Design review of a minibinder against an IS200/IS605 family transposase

The target is a bacterial transposase of the IS200/IS605 family, and the sequence used here may be a single domain of it. The binding site spans helical surfaces rich in alanine and glycine, together with neighbouring strands.

Target sequence: MELDASPEKAQETLPQTCGNIVAHLIFSTKGREPLIRPEIRADLFAYLGGIIREMRGTALIINGTADHVHVLARIRPAHSAAQIARVIKTNSSRWVHEKGHIKFAWQAGYGVFSVSESNVGSVTKYIAAQEAHHQKHSFQEEFLAFLKKNNVAYDERYIWD

Starting binder, 63 residues: DLLAMINENPKAKYKYKIYQSLKKQQELQLKFASEEDKEEINEAFDGVKKEVYEEMMQALESQ

The predicted pose of the binder on its target:
């Protein structure tokens, strides 16, 4: 085994990391109960955005209805979708409890889908239309359509937990 | 007036709702954004808002 003759120099010349990761996160309240009440909704979405910014990401749009939320965000390569979902769900639930809504809870799971930069505009329009969209379609119909469109296998026994 | 025309055209009314939602969500995301993030957020929202506005106007013209 031959040692690197210049390990310090190799470490000093680190390559530039270039990346653009956009994620679309979707999750509901526990049991799809209508817990995202109108009086807290705007503040909750702003708070979720704030958490993402604290993680050095960018919340591009956050919107939803009484029973679920869509988050479109740029994330740092150092963070996983699971890490972001866990942090935003845990901190926002605590915040809602502190506001007196003690029965508020998110589902345990979430959906996550990558979004190419060329599709950010289209996904933003879709997320902006959440209230209008769900006048005719349930969250369950929407989520299953996302899983199918994105070729994600699922087990119906567990996706709503 | 324009609002009356929008409210009587289902396609335009749908686009108008999306446009208003985009304005609201843009304001919410700017609330805690850094100055660097604000430029990115505004650029993305302004582009999508323009596209939706044009789609709304096209729906009104096709009536």
């Amino acid at each position: 085994m031959e040692l690197d003759a210049s390990p310090e120099k190799a470490q000093e010349t680190l390559p530039q990391t270039c990346g653009n990761i956009v994620a679309h996160l979707i999750f509901s309240t526990k049991g799809r109960e209508p817990l995202i009440r109108p009086e807290i909704r705007a503040d909750l979405f702003a708070y979720l955005g704030g958490i993402i910014r604290e993680m050095r990401g960018t919340a591009l749009i956050i919107n939803g209805t009484a029973d679920h939320v869509h988050v479109l965000a740029r994330i740092r390569p150092a963070h996983s979708a699971a890490q972001i979902a866990r942090v935003i769900k845990t901190n926002s639930s605590r915040w809602v409890h502190e506001k007196g809504h003690i029965k508020f809870a998110w589902q345990a799971g979430y959906g996550v889908f990558s979004v190419s930069e060329s599709n950010v505009g289209s996904v933003t329009k879709y997320i902006a239309a959440q209230e209008a969209h769900h006048q005719k379609h349930s969250f369950q119909e929407e989520f299953l359509a996302f899983l199918k469109k994105n070729n994600v296998a699922y087990d119906e026994r567990y996706i709503w937990d | 007036d324009l609002l009356a025309m929008i409210n009587e055209n289902p396609k335009a009314k749908y686009k108008y709702k999306i446009y208003q939602s985009l304005k609201k969500q843009q304001e919410l995301q700017l609330k805690f954004a850094s100055e660097e993030d604000k430029e990115e957020i505004n650029e993305a929202f302004d582009g999508v808002k323009k596209e939706v506005y044009e789609e709304m106007m096209q729906a009104l013209e096709s009536q």

At the start, the binder's second helix runs across target Ala42 and Ala46, strand residues Ile61 to Asn63, and Ala128 to Ala132. Its third helix meets target Thr58, Leu60, Ile61, Arg74 and the stretch from Gly121 to Lys125.

All structures and outcomes here are computed predictions, not measurements. Each round mutates the running best and is compared with it.

Round 1. Mutating binder valine 48 to lysine is predicted to weaken binding. Val48 sits against target Gly121, Thr124 and Lys125, whereas the variant cannot be placed with confidence. A long, positive side chain probably fits poorly in a close contact beside the target's own lysine. Valine stays.

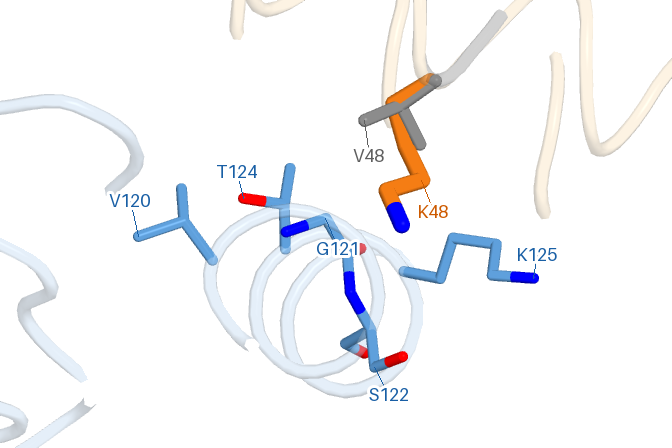
Valine 48 to lysine, overlaid on the earlier pose, with the old side chain gray, the new one orange, and target Val120, Gly121, Ser122, Thr124 and Lys125 blue. The close-ups each come from a single predicted structure, whose polar contacts are dashed; some don't hold up in repeat predictions, and the text doesn't count them.

Round 2. As far as predicted binding goes, binder leucine 28 to tryptophan is about neutral. Leucine touches target Ala42, and the larger ring also reaches target Phe45. Nearby, binder Gln29 trades its contact with target Ile62 for a hydrogen bond to the backbone of target Phe45. The rearrangement brings no clear benefit and is not kept.

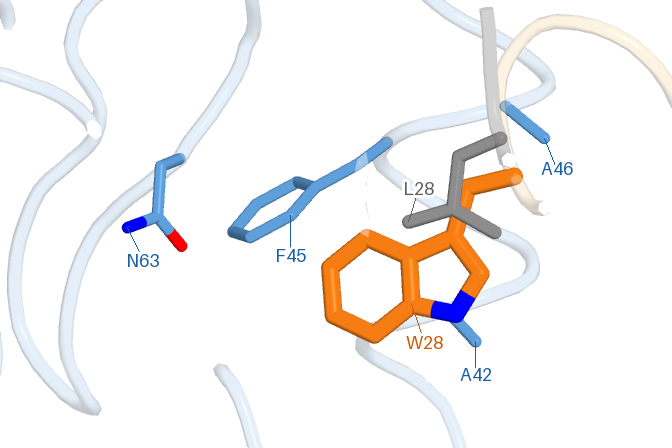
Leucine 28 to tryptophan, with target Ala42, Phe45, Ala46 and Asn63.

Round 3. In a word, the prediction for binder tyrosine 14 to leucine with phenylalanine 45 to tyrosine is worse. Tyr14 originally covers target Ala132, and binder Phe45 lies on target Leu60 and Ile61; the variant has no reliable pose. A hydroxyl may be unwelcome against those nonpolar strand residues, but losing the ring at position 14 could also be responsible. Both mutations are dropped.

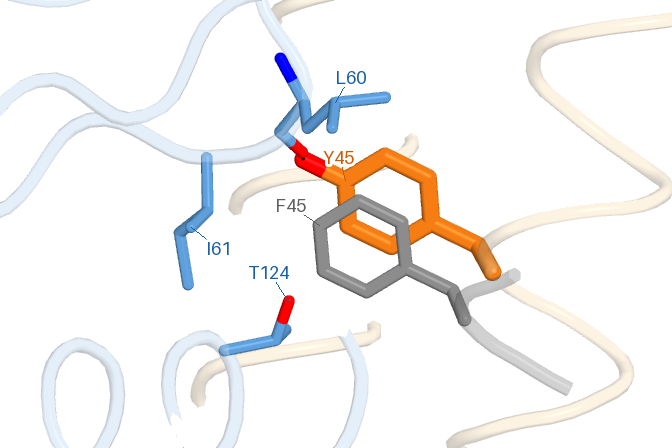
Phenylalanine 45 to tyrosine, with target Leu60, Ile61 and Thr124.

Round 4. The variant combining binder phenylalanine 32 to alanine and phenylalanine 45 to tyrosine is a weaker predicted binder than the running best. Phe32 rests on target Ala46 and hydrogen bonds through its backbone to target Arg53, and the variant's contacts are uncertain. Tyr45 is common to this round and the previous one, which casts suspicion on it without isolating it. The starting design stands.

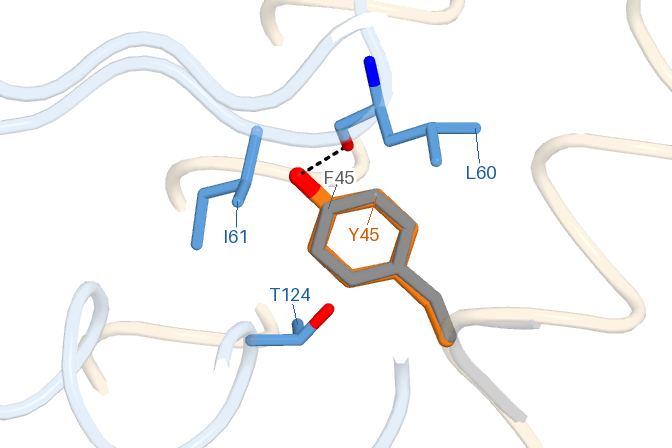
Phenylalanine 45 to tyrosine, beside target Leu60, Ile61 and Thr124.

Round 5. For binder glutamine 25 to isoleucine, the predicted call is little change in binding. Isoleucine keeps the packing against target Ile61 and Asn63 and adds Ala128, but gives up the hydrogen bond to Asn63. Binder Gln29 shifts from target Ile62 to Ile61 and bonds to the backbone of target Ala59 and Leu60, while binder Phe45 leaves Leu60. Gains and losses appear to cancel, and glutamine stays.

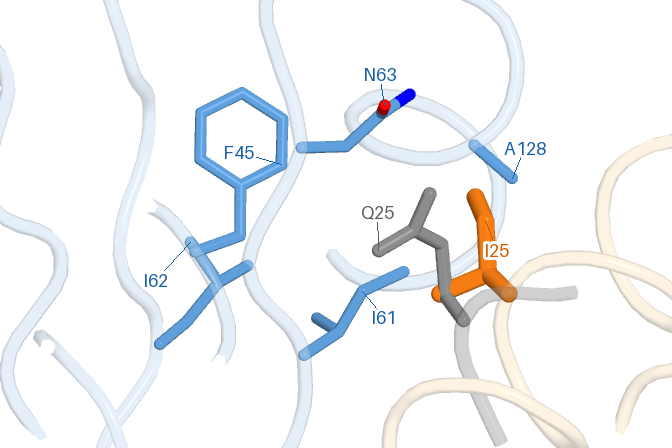
Glutamine 25 to isoleucine, with target Phe45, Ile61, Ile62, Asn63 and Ala128.

Round 6. Mutating binder glutamine 29 to alanine and phenylalanine 32 to valine greatly strengthens predicted binding. Ala29 gives up target Ile62 and only grazes Ala59 and Leu60. Val32 loses the backbone bond to target Arg53 but lies on Gly49 and Gly50 as well as Ala46. Elsewhere, binder Asp37 gains a hydrogen bond to target Thr58, binder Phe45 reaches target Thr124, and binder Lys15 comes near the like charge of target Lys125. Smaller side chains plausibly let the helix settle closer to this flat surface, although the credit cannot be divided here. The pair becomes the running best.

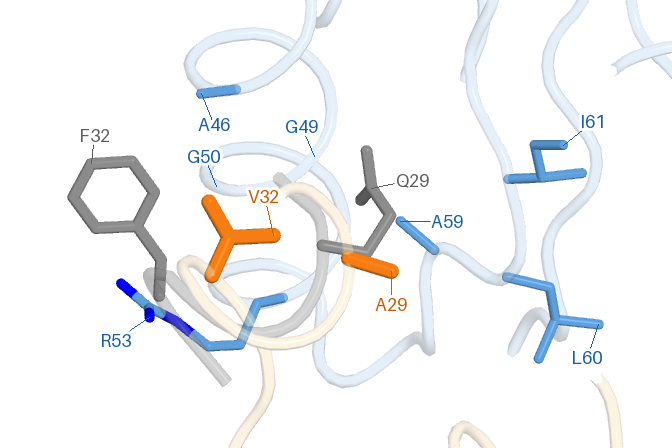
Phenylalanine 32 to valine and glutamine 29 to alanine, with target Ala46, Gly49, Gly50, Arg53, Ala59, Leu60 and Ile61.

Round 7. For modelled binding, binder leucine 22 to serine with valine 52 to glutamate is highly detrimental. Leu22 covers target Ala128 and Val52 leans on target Lys125, while the variant finds no dependable placement. Although glutamate could in principle pair with that lysine, losing nonpolar packing at either position probably costs more. Neither mutation is kept.

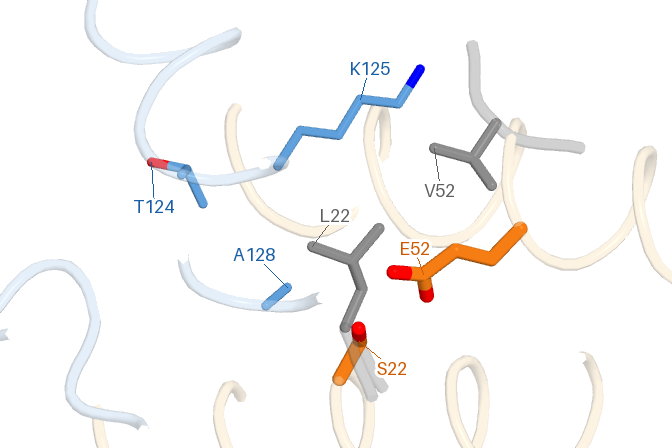
Leucine 22 to serine and valine 52 to glutamate, with target Thr124, Lys125 and Ala128.

Round 8. Summed up briefly, binder glutamine 25 to lysine is predicted to be far worse. Glutamine fits against target Ile61 and bonds to Asn63; with lysine, the docking is uncertain. Since isoleucine is tolerated without that bond in round 5, burying a charge is the likelier problem. The running best is unchanged.

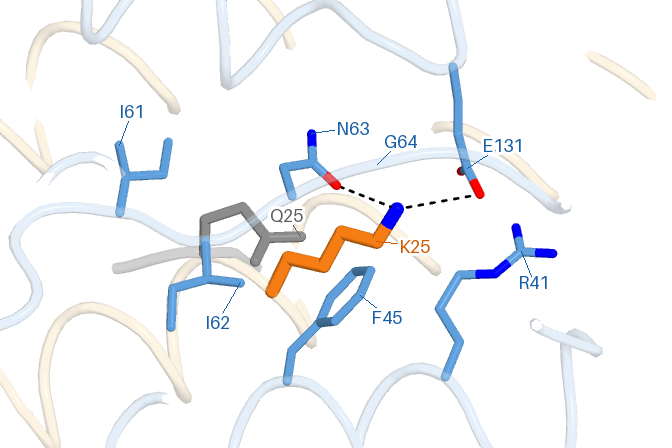
Glutamine 25 to lysine, with target Arg41, Phe45, Ile61, Ile62, Asn63, Gly64 and Glu131.

Round 9. The variant with binder tyrosine 14 to phenylalanine and glutamate 51 to glutamine is expected to bind much more weakly than the running best. Tyr14 contacts target Ala132 and Glu51 forms a salt bridge with target Lys125, but no trustworthy pose emerges after the change. Removing the charge is a plausible cause, though the missing hydroxyl may matter too. Both original residues stay.

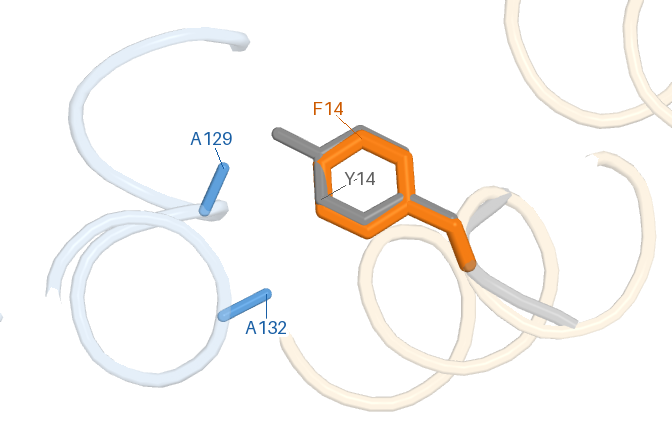
Tyrosine 14 to phenylalanine, overlaid on the earlier pose, with target Ala129 and Ala132.

Round 10. For binder glutamine 25 to aspartate with serine 34 to glutamine, the predicted call is sharply reduced binding. Gln25 sits on target Ile61 and Asn63, whereas Ser34, in a loop, only brushes target Arg53. The variant cannot be positioned reliably. A dislike of charge at position 25 would agree with round 8, but the loop mutation is not ruled out. The pair is discarded.

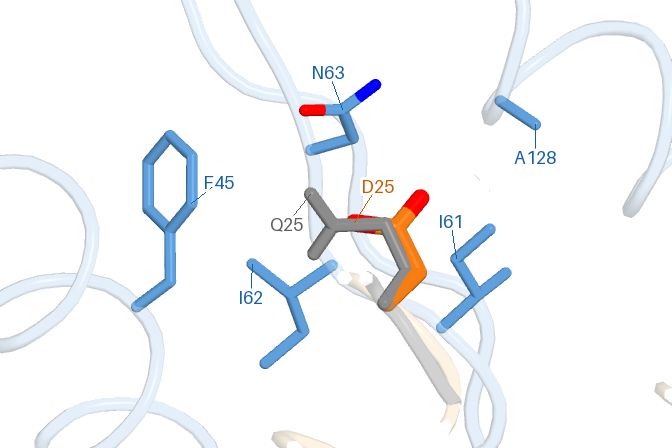
Glutamine 25 to aspartate, overlaid on the earlier pose, with target Phe45, Ile61, Ile62, Asn63 and Ala128.

Round 11. Mutating binder valine 32 to histidine greatly weakens predicted binding. Histidine keeps target Ala46, leaves Gly49 and Gly50, and restores the backbone bond to Arg53, just the pattern of the original phenylalanine. Binder Glu40 also stops packing against target Arg74. This single mutation suggests that a compact nonpolar side chain suits the glycine patch better than a ring does. Valine is retained.

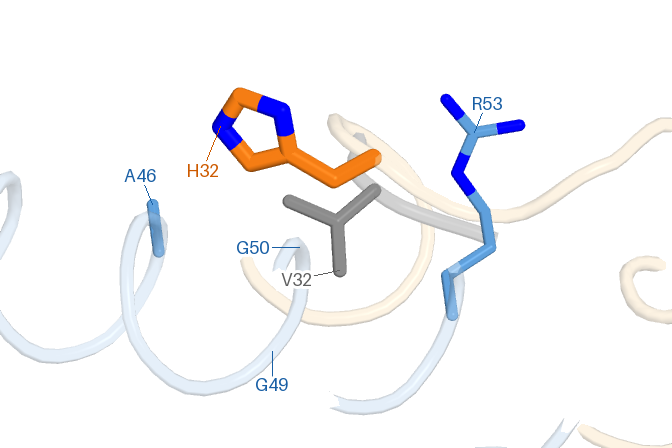
Valine 32 to histidine, with target Ala46, Gly49, Gly50 and Arg53.

Round 12. As far as computed binding goes, binder alanine 33 to glutamine with aspartate 37 to lysine is very detrimental. Ala33 makes only glancing contact with target Arg53, while Asp37 touches and hydrogen bonds to target Thr58. Lysine cannot accept a hydrogen bond as aspartate can, which may explain the loss, but the variant's pose is unresolved and neither mutation is tested alone. Both are dropped.

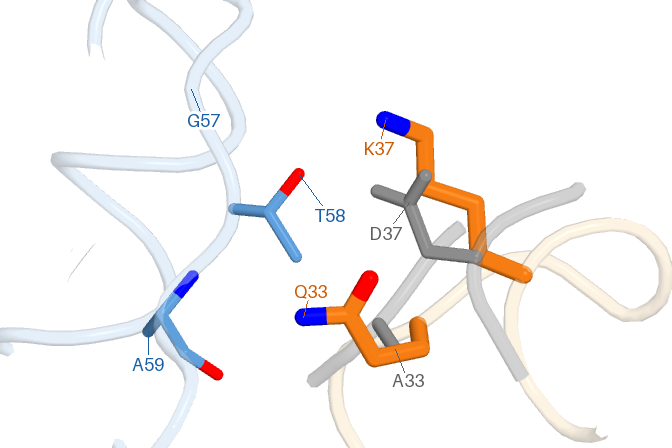
Aspartate 37 to lysine and alanine 33 to glutamine, overlaid on the earlier pose, with target Gly57, Thr58 and Ala59.

Round 13. In a word, the prediction for binder phenylalanine 45 to isoleucine is neutral. The ring lies against target Leu60, Ile61 and Thr124, whereas isoleucine just skims Leu60 and Thr124. Binder Glu40 picks up contact with target Leu60, perhaps compensating. The ring seems dispensable in this design, but without a clear gain phenylalanine stays.

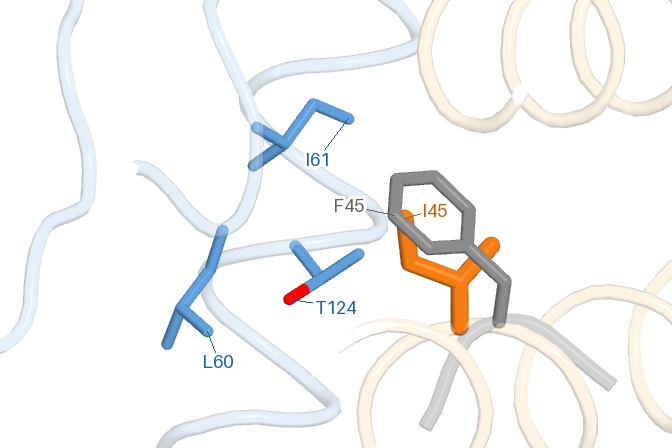
Phenylalanine 45 to isoleucine, with target Leu60, Ile61 and Thr124.

Round 14. The binder's serine 21 to aspartate variant is predicted to bind far more weakly than the running best. Serine hydrogen bonds to the backbone of target Ala128; aspartate still touches that residue but loses the bond. Binder Tyr14, Ile18 and Val48 lose target Ala132, Ala129 and Thr124 respectively, although binder Gln25 gains target Ala128 and binder Glu40 gains target Leu60. Replacing a small hydrogen bond donor with a carboxylate probably pushes this end of the binder off the target helix. Serine is kept.

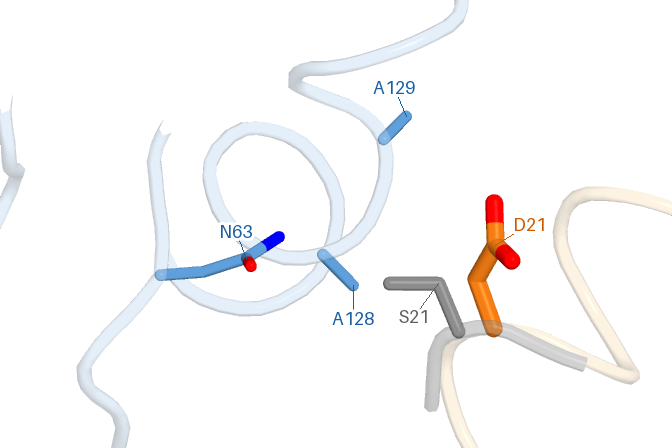
Serine 21 to aspartate, with target Asn63, Ala128 and Ala129.

Round 15. For binder glutamate 27 to lysine with leucine 28 to isoleucine, the predicted call is enhanced binding. In the running best, Leu28 hardly reaches target Ala42 and Ala46, while isoleucine packs against both and against target Phe45. The binder's own Phe45 loses target Thr124. Position 27 has no persistent target contact before or after, so Ile28 is the likelier contributor, though an indirect effect of Lys27 is possible. Both mutations are carried forward.

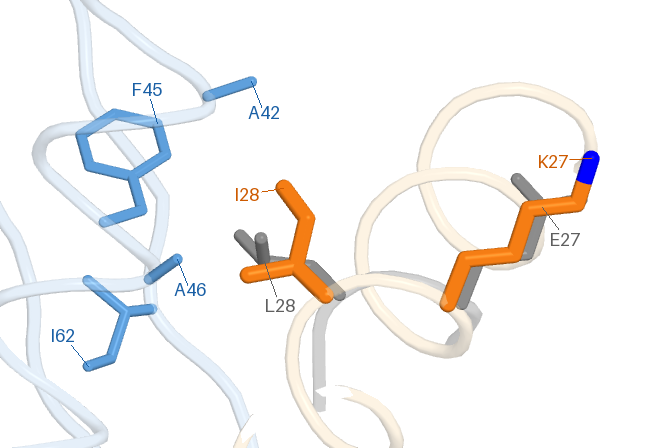
Leucine 28 to isoleucine and glutamate 27 to lysine, with target Ala42, Phe45, Ala46 and Ile62.

Round 16. Mutating binder alanine 44 to leucine strengthens predicted binding. Alanine makes no lasting contact with the target, whereas leucine reaches target Leu60, Val120 and Thr124. The longer side chain appears to fill a largely nonpolar space between strand and helix. This variant becomes the running best.

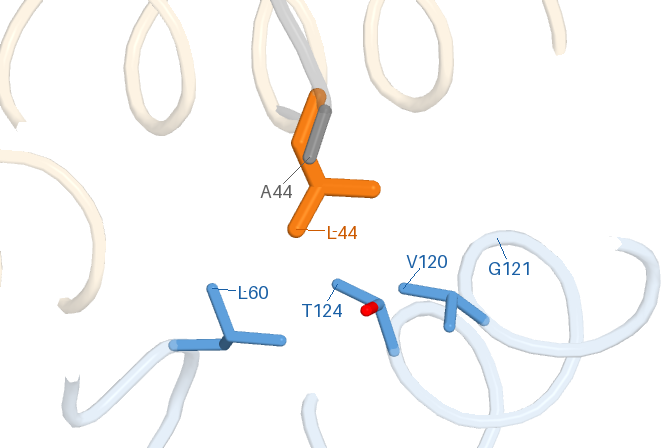
Alanine 44 to leucine, with target Leu60, Val120, Gly121 and Thr124.

Round 17. For modelled binding, binder glutamine 25 to isoleucine with phenylalanine 45 to leucine is strongly detrimental. Both original residues touch target Ile61, with Gln25 also bonding to target Asn63 and binder Phe45 covering target Leu60. The variant has no convincing pose. Isoleucine is tolerated at each position separately in earlier designs, so the contacts do not readily explain the loss; Leu45, the combination or the changed background could be responsible. Neither mutation is kept.

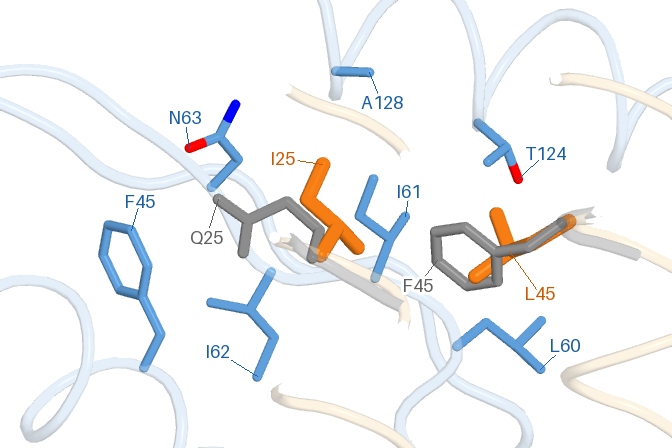
Glutamine 25 to isoleucine and phenylalanine 45 to leucine, overlaid on the earlier pose, with target Phe45, Leu60, Ile61, Ile62, Asn63, Thr124 and Ala128.

The best design overall comes from round 16. It carries glutamate 27 to lysine, leucine 28 to isoleucine, glutamine 29 to alanine, phenylalanine 32 to valine and alanine 44 to leucine. Its interface is modelled with confidence, and its predicted binding is far better than that of the starting design.

Final binder: DLLAMINENPKAKYKYKIYQSLKKQQKIALKVASEEDKEEINELFDGVKKEVYEEMMQALESQ

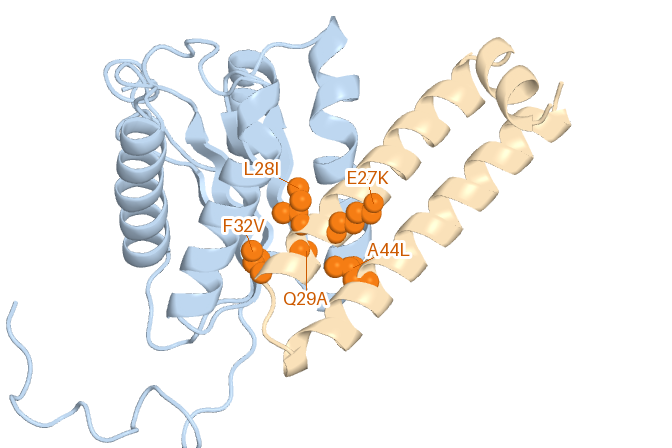
The whole final complex, with the target pale blue, the binder pale orange, and side chains that differ from the start as orange spheres.

Against this target, the predictions favor nonpolar side chains sized to the surface beneath them. On the binder's second helix, that means isoleucine at 28 over target Ala42, Phe45 and Ala46, and a compact valine at 32 over target Gly49 and Gly50, accompanied by alanine at 29. On the third helix, position 44 benefits from leucine's reach toward target Leu60 and Val120, alongside nonpolar residues at binder positions 45 and 48. Binder Tyr14, Ile18, Leu22 and Val52 complete the packing from target Lys125 to Ala132, though none is tested alone.

Among polar contacts, the predictions favor a small hydrogen bond donor at binder position 21 for the backbone of target Ala128, and an uncharged residue at 25 beside target Ile61 and Asn63. The best design also pairs binder Asp37 with target Thr58, binder Glu40 with target Arg74, and binder Glu51 and Glu55 with target Lys125, although their separate contributions are unknown. The clearest things to avoid in the binder are aspartate at 21, lysine at 25 or 48, and histidine or probably any ring at 32. Tyrosine at 45 is suspect, and a mutation that is neutral in one design should not be assumed safe in a new combination.